Mutating a minibinder against a PASTA domain-containing protein

The target was a PASTA domain-containing protein.

Target sequence: MDVVRMLEAASLLVPEGVATDNDMTVSDVWDYLAHDEWEVALDLLQALGGAWTAPAGFWDELARVAGALGFERSREWCWWREMETRSGVIRADLTLLPADEGPRRPPIPGGGVLRPMWDTGTGAWRDGGVPDRALDIARVWVEFARELEPGARAPVRLLPLNPARWTHLVPGDRITLYETAVPGGTATILEVRRPEARPPEVRPPGGKSPTG

Starting minibinder sequence: SIKNSDDEGAWKQVLEFASKIFGTDLGAIGISEENAKEQLRAFIELAFDASEEDLETARELLEFLESR

This is the structural model for those sequences.
């Protein structure tokens, strides 16, 4: 089908100087494509997309490939990364209250479907206790896991509905998760990257690859 | 169906709609009208998975709230 051509098209967006932490590059993607290793090529492209500021079109192409191959979690991840090109990146360390203390009994699904509200420290909620509080919605993606159980702790990504409301946050800040009137958990900000970063820098190929 | 709503009825429609699309009980949270307008505006401008029907409903509700 067109999967190989779609993967090749996405790969051509990757600057030649971009490498993963273990020194894989777009040349390795082409080697995988030449050997019909499509899932591995898709996984490597996703990793390469984290090594630069990849444009929305790169992630859109990968989401379409993942959908065509039936890799639903990868499709959702690529859509999440596409949205991060617009919203920026917020990573946090989320701790949920245990089920017998907090409002949530089932785990948070890991694939970014939950859209809770957050007190990020800007609203009357923190200061006033009146019903008309200022909370903000963000989706939650659980990193490295299929879900987050009540009482557990995990790194998560937050995808704000309105990124402009989250620009005051810095690493170390604490925010509070709300799905109901009762707090559900606390997250400590780990990383913030803004969406209006300079255009991705295109670097000449310069790093030496290990022979292998 | 849509009716001639007073302010209270329109506010309830906003809460029901927003709870449906966000999956969070906004009425229980006690969200302010201004906060709800902010979330509706952001939904209209920024949500990547919104249906055209939901976008049109959000625009109508926001226009009503802003016209008061």
């Amino acid at each position: 089908m067109d999967v190989v051509r779609m993967l090749e098209a996405a790969s051509l967006l990757v600057p030649e100087g971009v490498a993963t932490d273990n020194d894989m590059t777009v040349s390795d993607v082409w080697d995988y494509l030449a050997h019909d290793e499509w899932e591995v090529a898709l996984d490597l492209l996703q990793a390469l997309g984290g090594a630069w500021t990849a444009p929305a079109g790169f992630w859109d192409e990968l989401a379409r490939v993942a959908g065509a191959l039936g890799f639903e979690r990868s499709r959702e991840w690529c859509w999440w990364r596409e949205m991060e090109t617009r919203s920026g990146v917020i990573r946090a360390d989320l701790t949920l209250l245990p089920a017998d203390e907090g409002p949530r009994r089932p785990p948070i699904p890991g694939g970014g479907v939950l859209r809770p509200m957050w007190d990020t420290g800007t609203g009357a909620w923190r200061d006033g206790g009146v019903p008309d509080r200022a909370l903000d919605i963000a989706r939650v993606w659980v990193e490295f896991a299929r879900e987050l159980e009540p009482g557990a702790r995990a790194p998560v990504r937050l995808l704000p509905l309105n990124p402009a409301r989250w620009t005051h946050l810095v690493p170390g800040d604490r925010i509070t998760l709300y799905e109901t009137a009762v707090p559900g958990g606390t997250a400590t900000i780990l990383e913030v990257r803004r969406p209006e970063a300079r255009p991705p820098e295109v670097r000449p190929p310069g790093g030496k690859s290990p022979t292998g | 169906s849509i009716k001639n709503s007073d302010d209270e009825g329109a506010w309830k429609q906003v809460l029901e709609f927003a709870s449906k699309i966000f999956g969070t009980d906004l009425g229980a949270i006690g969200i302010s009208e201004e906060n709800a307008k902010e979330q509706l505006r952001a939904f209209i401008e920024l949500a990547f998975d919104a249906s055209e029907e939901d976008l049109e409903t959000a625009r109508e509700l926001l226009e009503f709230l802003e016209s008061r």

All structures and effects on binding described here were predicted from computer models of the interface, and none was measured.

The first design carried L46F and ranked higher than the starting sequence. Leu46, in the binder's second helix, had only grazed target residues Leu161, Asn162 and Pro163, whereas Phe46 packed against Leu161 and Asn162. The larger aromatic side chain probably reached a surface that leucine had left loosely covered. This design became the baseline, the best so far and the one on which further mutations were made.

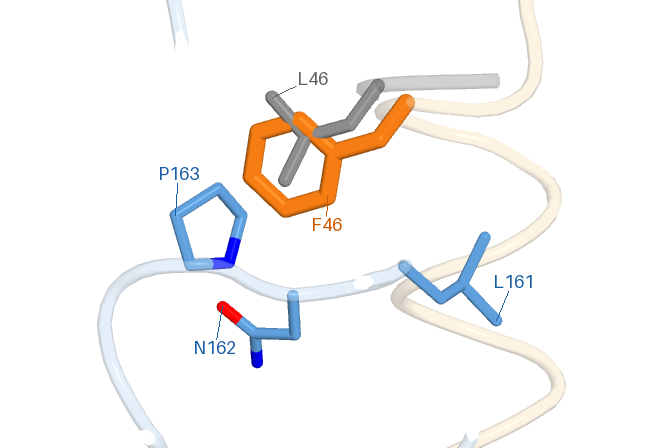
L46F is shown beside target Leu161, Asn162 and Pro163, with the old side chain in gray, the new one in orange and target residues in blue. Dashes in these pictures mark polar contacts in a single prediction; the discussion ignores those that don't recur across predictions.

The combination I21E/I31S/F46Y ranked far lower than the baseline. Before the change, the binder's Ile21 in the first helix had brushed target Arg115, Ile31 in a loop had rested on target Met117, and Phe46 had covered target Leu161 and Asn162. The variant could not be placed reliably on the target, so its contacts were unknown. Each mutation made a hydrophobic side chain more polar, which may have undermined packing, but none could be blamed individually.

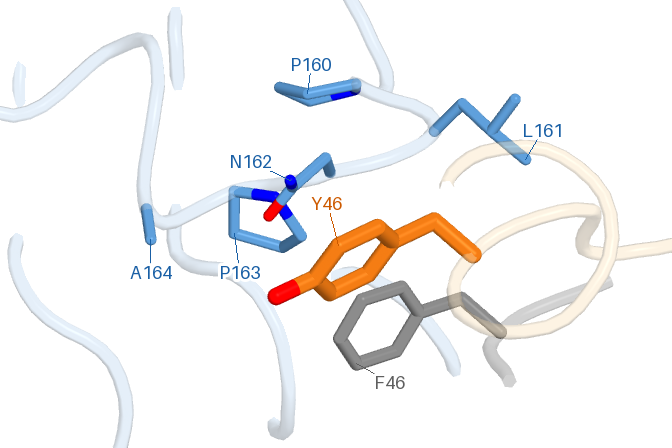
F46Y is shown near target Leu161, Asn162 and Pro163, with the variant superimposed on the earlier design's pose.

F22Y, made alone, also ranked far lower. Phe22, in the binder's first helix, had lain against the hydrophobic target residues Ile137 and Leu161. Tyrosine adds only a hydroxyl group, but burying a hydroxyl without a hydrogen-bond partner is costly. That explanation was tentative, since the modelling gave no dependable arrangement of the complex.

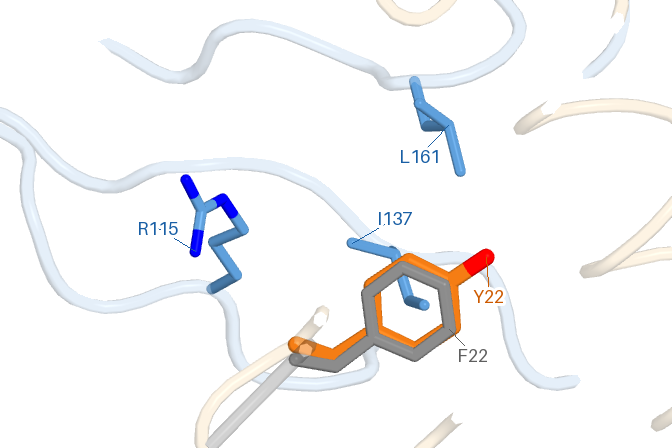
F22Y is shown with target Arg115, Ile137 and Leu161.

With N35G, the design ranked far lower than the baseline. Asn35, in the binder's second helix, had formed a hydrogen bond to the backbone of target Leu135. Glycine kept no consistent contact, and the binder's Gln39, a helical turn away, lost its hydrogen bond to target Asp136. Asn35 therefore seemed to help hold this stretch in position, although glycine's tendency to loosen helices may also have contributed.

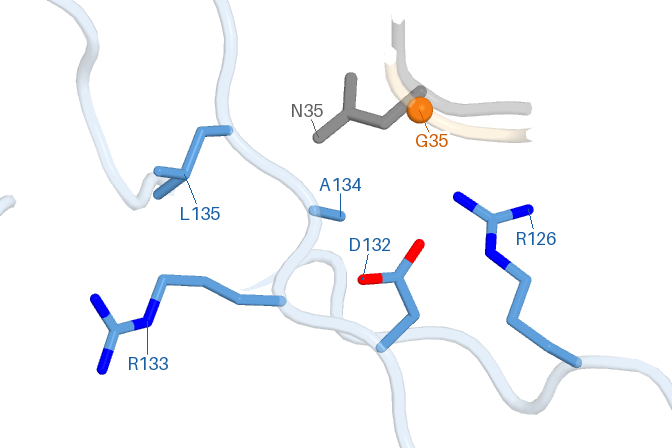
N35G is shown alongside target Arg133, Ala134 and Leu135.

The next mutation, F22E, ranked far lower. Glu22 made a salt bridge with target Arg115 and still touched Ile137, but lacked the phenylalanine's packing against Leu161. Elsewhere, binder Gln39 lost its contacts with target Met117 and Asp136, and binder Phe46 came away from target Asn162. A new charge pair apparently could not make up for removing the ring from a hydrophobic patch.

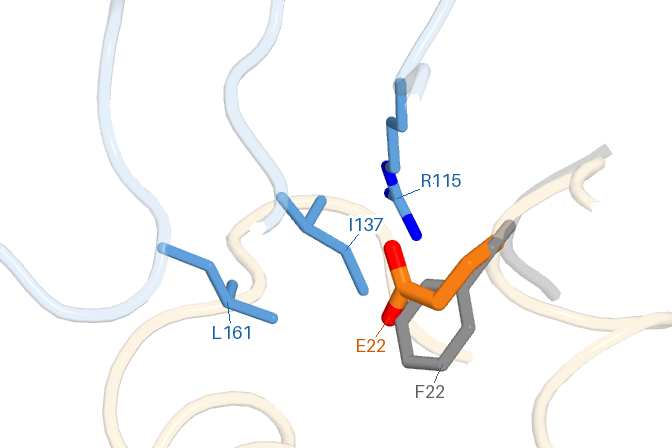
F22E is shown with target Arg115, Ile137 and Leu161.

F22D likewise ranked far lower. No trustworthy pose emerged to compare with the packing of Phe22 against target Ile137 and Leu161. Aspartate is short and charged, so it was presumably a poor substitute for a broad nonpolar ring.

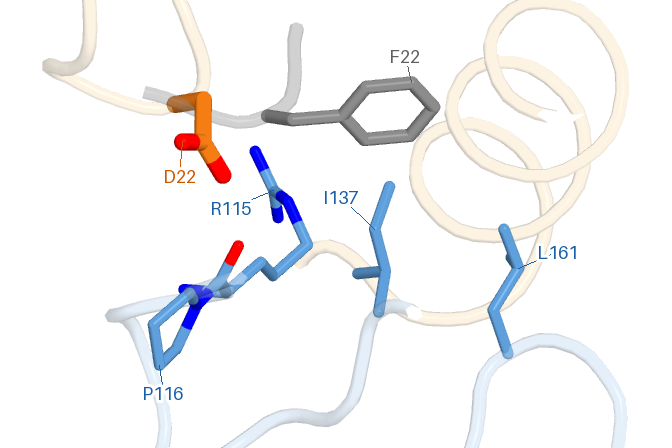
F22D is shown near target Arg115, Pro116, Ile137 and Leu161.

A47E produced a design that ranked higher. Ala47, in the loop after the binder's second helix, had made only glancing contact with target Leu161, while Glu47 formed salt bridges with target Arg115 and Arg139. The contrast with F22E was useful: both glutamates reached Arg115, but this one replaced a residue that had offered little packing, which probably made the charge pairing a net gain. The baseline now carried L46F/A47E.

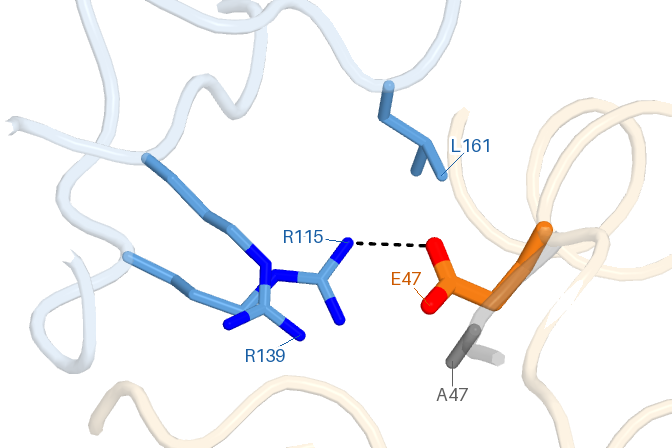
A47E is shown with target Arg115, Arg139 and Leu161.

Against that baseline, Q39H ranked far lower. Gln39, in the binder's second helix, had packed against target Met117 and Ile137 and formed hydrogen bonds to Asp136 and to the backbone of Leu135 and Ile137. His39 kept the bond to Leu135 but merely rested against Asp136 and Ile137. The binder loop spanning Thr24 to Ile29 also traded contacts, gaining some packing, losing some, and giving up the backbone hydrogen bond from Ala28 to target Ala181. A glutamine amide can donate and accept hydrogen bonds at the end of a flexible arm, and the rigid histidine ring probably could not match its geometry.

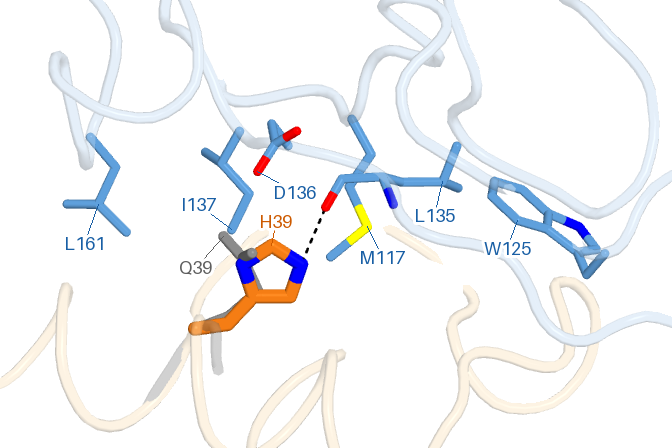
Q39H is shown among target Met117, Leu135, Asp136 and Ile137.

F22Y was then made on the L46F/A47E baseline, where it ranked far lower. Tyr22 retained the phenylalanine's contacts with target Ile137 and Leu161 and added Arg115, and binder Leu26 and Glu47 gained packing too. However, binder Gln39 lost its hydrogen bonds to target Asp136 and the Ile137 backbone. The extra contact seemed to be worth less than the polar interactions that disappeared.

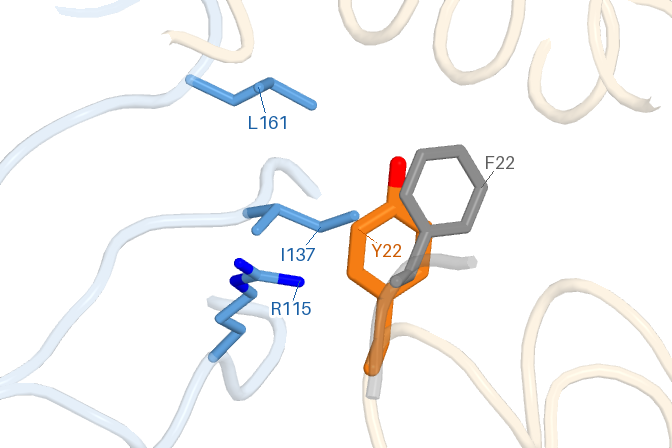
F22Y is shown next to target Arg115, Ile137 and Leu161.

The combination I29V/F46L/D49Y ranked higher. In the loop between the binder's first and second helices, Ile29 had packed against target Met117, Tyr178, Glu179 and Thr180. Val29 kept Glu179 and Thr180 and made a hydrogen bond from its backbone to target Arg133. The restored Leu46 touched target Asn162, as Phe46 had in the baseline. In the later loop, Asp49 had contacted only target Trp79, whereas Tyr49 lay against Trp79 and Met83 and formed a hydrogen bond to Glu82.

Tyrosine plausibly suited that target helix, offering a ring to its nonpolar side chains and a hydroxyl to its glutamate, but this design could not separate the effects of the mutations. The gain came even though binder Glu47 lost its salt bridge to target Arg139. With position 46 back to leucine, the new baseline was I29V/A47E/D49Y.

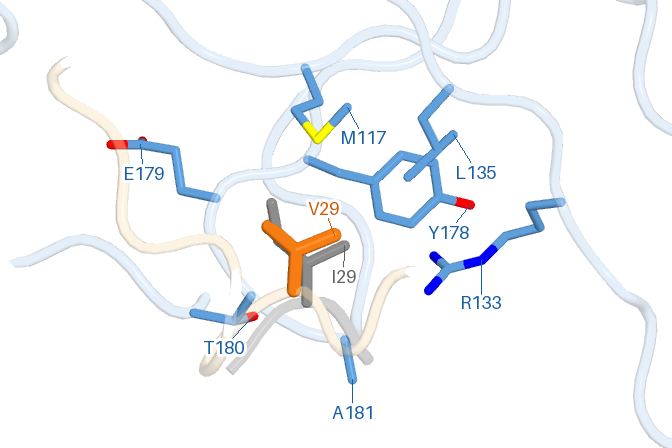
I29V is shown with target Met117, Arg133, Tyr178, Glu179 and Thr180.

On this baseline, F22Y again ranked far lower. Tyr22 added target Arg115 to the contacts with Ile137 and Leu161, and binder Thr24 gained a hydrogen bond to the Arg115 backbone. The losses fell along the binder's second helix: Asn35 no longer packed against target Leu135, Gln39 lost its bond to the target Ile137 backbone, and Phe43 left target Leu161. Accommodating the hydroxyl appeared to disturb the seating of the neighbouring helix.

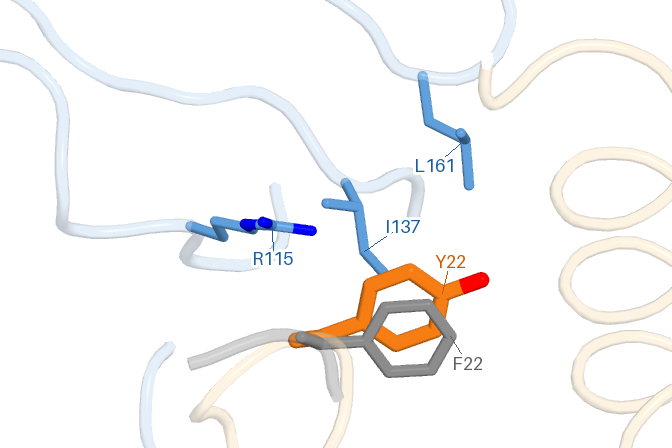
F22Y is shown beside target Arg115, Ile137 and Leu161.

A design with V29I/N35Q/Q39H ranked far lower. Ile29 gained packing against target Met117 but lacked the backbone bond that Val29 had made to Arg133. Gln35 bonded to the backbone of target Arg133, giving up the hold that Asn35 had on Ala134 and Leu135. His39 preserved the glutamine's packing and its bond to target Leu135, but not the bonds to Asp136 and Ile137. The eroded hydrogen bonding was a likely cause, though the share of each mutation was unresolved.

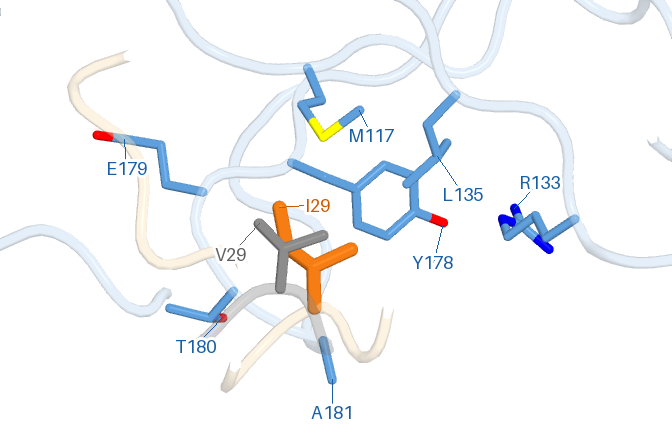
V29I is shown with target Met117, Arg133, Glu179 and Thr180.

F48P ranked far lower than the baseline. Phe48, in the loop after the binder's second helix, had leaned on target Arg86, and Pro48 touched target Met83 instead. Binder Phe43 lost its contact with target Leu161, while Thr24 gained a bond to the target Arg115 backbone. Aromatic rings pair well with arginine, and proline restricts the backbone, so either the missing ring or an altered loop shape could have been responsible.

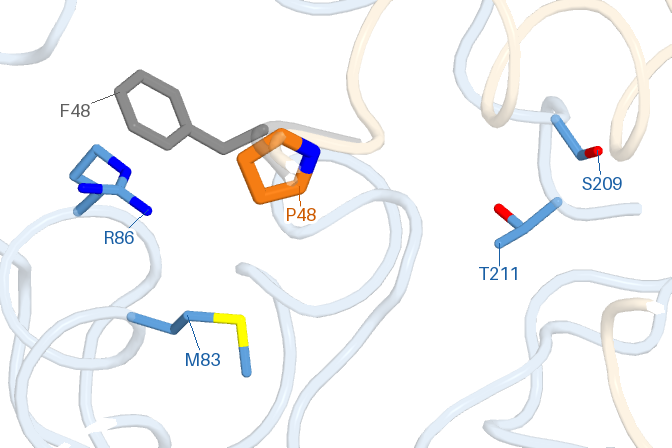
F48P is shown near target Met83 and Arg86.

Combining F22Y/V29I/N35Q gave a design that ranked far lower. The binder shifted on the target, with Tyr22 meeting target Arg115 in place of Ile137 and Leu161. Ile29 touched target Met117 and Thr180 without the bond to Arg133, and Gln35 only skimmed the segment that Asn35 had held. Binder Ile21 gained a backbone bond to target Arg115, but Ala28 lost its bond to target Ala181, and Gln39 lost its packing against target Met117 and its bond to Leu135. Together, the mutations seemed to unseat much of the interface.

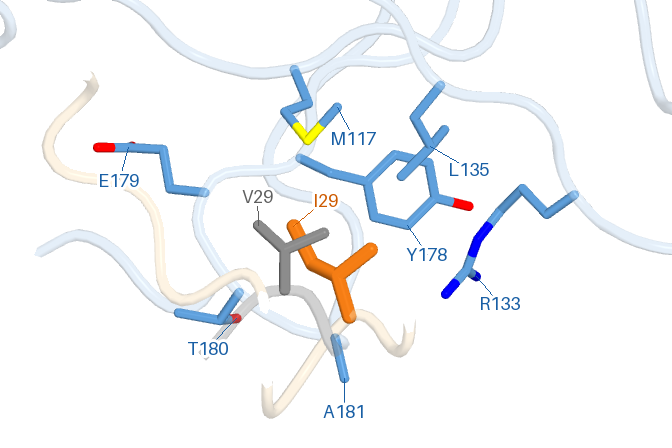
V29I is shown beside target Met117, Arg133, Thr180 and Ala181.

F22Y/T24V/N35Q ranked far lower as well. In the baseline, the binder's loop residue Thr24 had lightly touched target Arg115 and Pro116, while Phe22 had engaged target Ile137 and Leu161, and Asn35 had held target Ala134 and Leu135. The variant's placement was too uncertain for contacts to explain the result. Since F22Y alone had already caused a large drop, little could be learned about T24V.

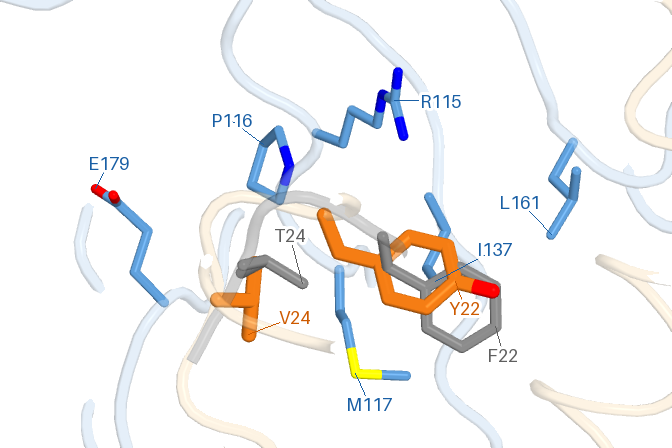
F22Y and T24V are shown with target Arg115, Pro116, Met117, Ile137 and Leu161.

V29I by itself ranked about level with the baseline. Ile29 kept the backbone bond to target Arg133 and the packing against Glu179 and Thr180, and it added Met117 and Tyr178 without evident benefit. This loop position thus accepted either branched hydrophobic residue. The result also suggested that position 29 had driven neither the gain from I29V/F46L/D49Y nor the drops in the combinations containing V29I. The baseline kept Val29.

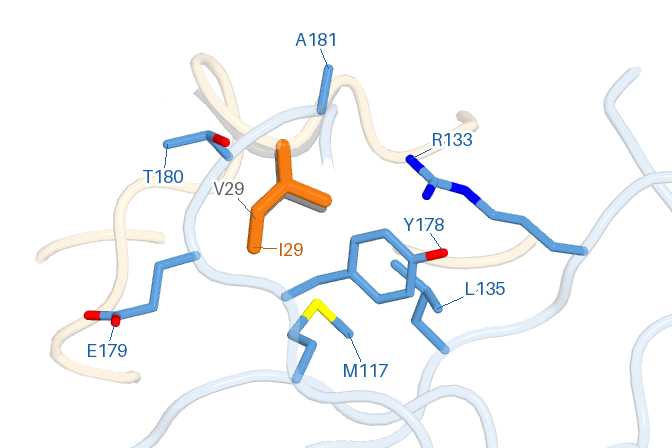
V29I is shown among target Met117, Arg133, Tyr178, Glu179 and Thr180.

N35Q by itself ranked far lower. Asn35 had packed against target Ala134 and Leu135 and bonded to the Leu135 backbone, whereas Gln35 bonded to the Arg133 backbone. Binder Gln39 lost its hydrogen bonds to target Asp136 and Ile137, and binder Phe43 lost contact with target Leu161. New bonds from binder Thr24 and Tyr49 to the target backbone, at Arg115 and Lys208 respectively, did not compensate. Glutamine carries the same amide as asparagine one methylene farther out, so reach appeared to matter as much as chemistry. This mutation could have sufficed to lower the combinations that contained it.

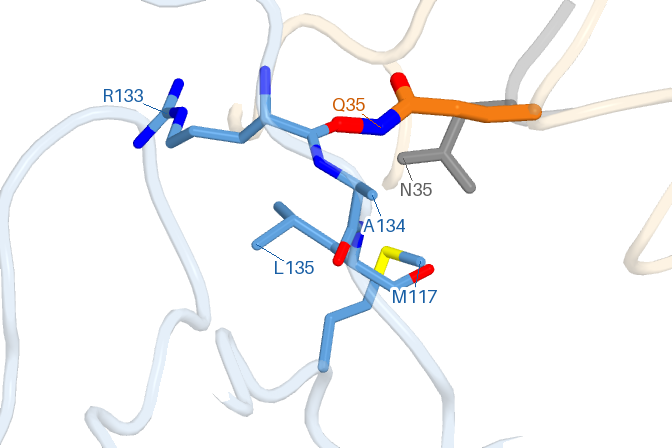
N35Q is shown with target Met117, Arg133, Ala134 and Leu135.

The best design overall carried I29V/A47E/D49Y. It ranked far higher than the starting minibinder, and its interface was predicted with confidence.

Final sequence: SIKNSDDEGAWKQVLEFASKIFGTDLGAVGISEENAKEQLRAFIELEFYASEEDLETARELLEFLESR

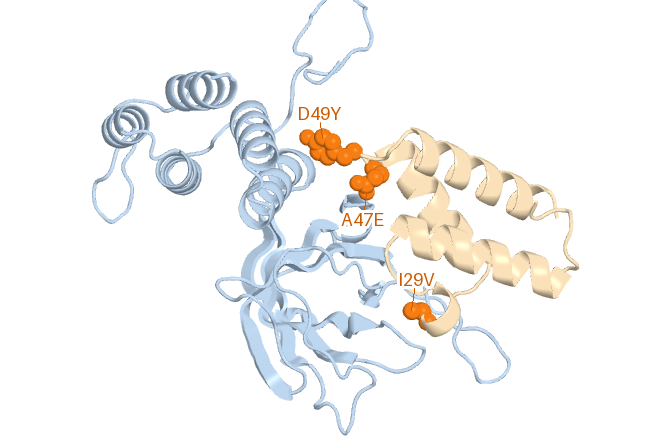
The whole final complex is shown with the target in pale blue, the binder in pale orange and the side chains that differ from the start as orange spheres.

The predictions favored a binder that kept Phe22, Asn35 and Gln39. Position 22 called for a nonpolar aromatic ring against target Ile137 and Leu161. Positions 35 and 39 called for a short amide and a longer one, respectively, placed to form hydrogen bonds along target Leu135 to Ile137. Around them, the best model had binder Leu26 and Ile31 against target Met117, Ala28 bonded to the target Ala181 backbone, and Ala42, Phe43 and Leu46 over the patch formed by target Leu161 and Asn162. Valine and isoleucine served about equally at position 29. At position 46, phenylalanine ranked higher than leucine in the starting sequence, although the best design carried leucine.

The loop after the second helix offered room for predicted gains. The models favored an acidic residue at position 47 facing target Arg115, and phenylalanine at 48 against target Arg86. Tyrosine at 49 fitted target Trp79, Glu82 and Met83, though its benefit was never isolated. The predictions argued against a hydroxyl or a negative charge at 22, glycine or glutamine at 35, histidine at 39 and proline at 48. More broadly, they favored new contacts only when the hydrogen bonds of binder Asn35 and Gln39 stayed intact.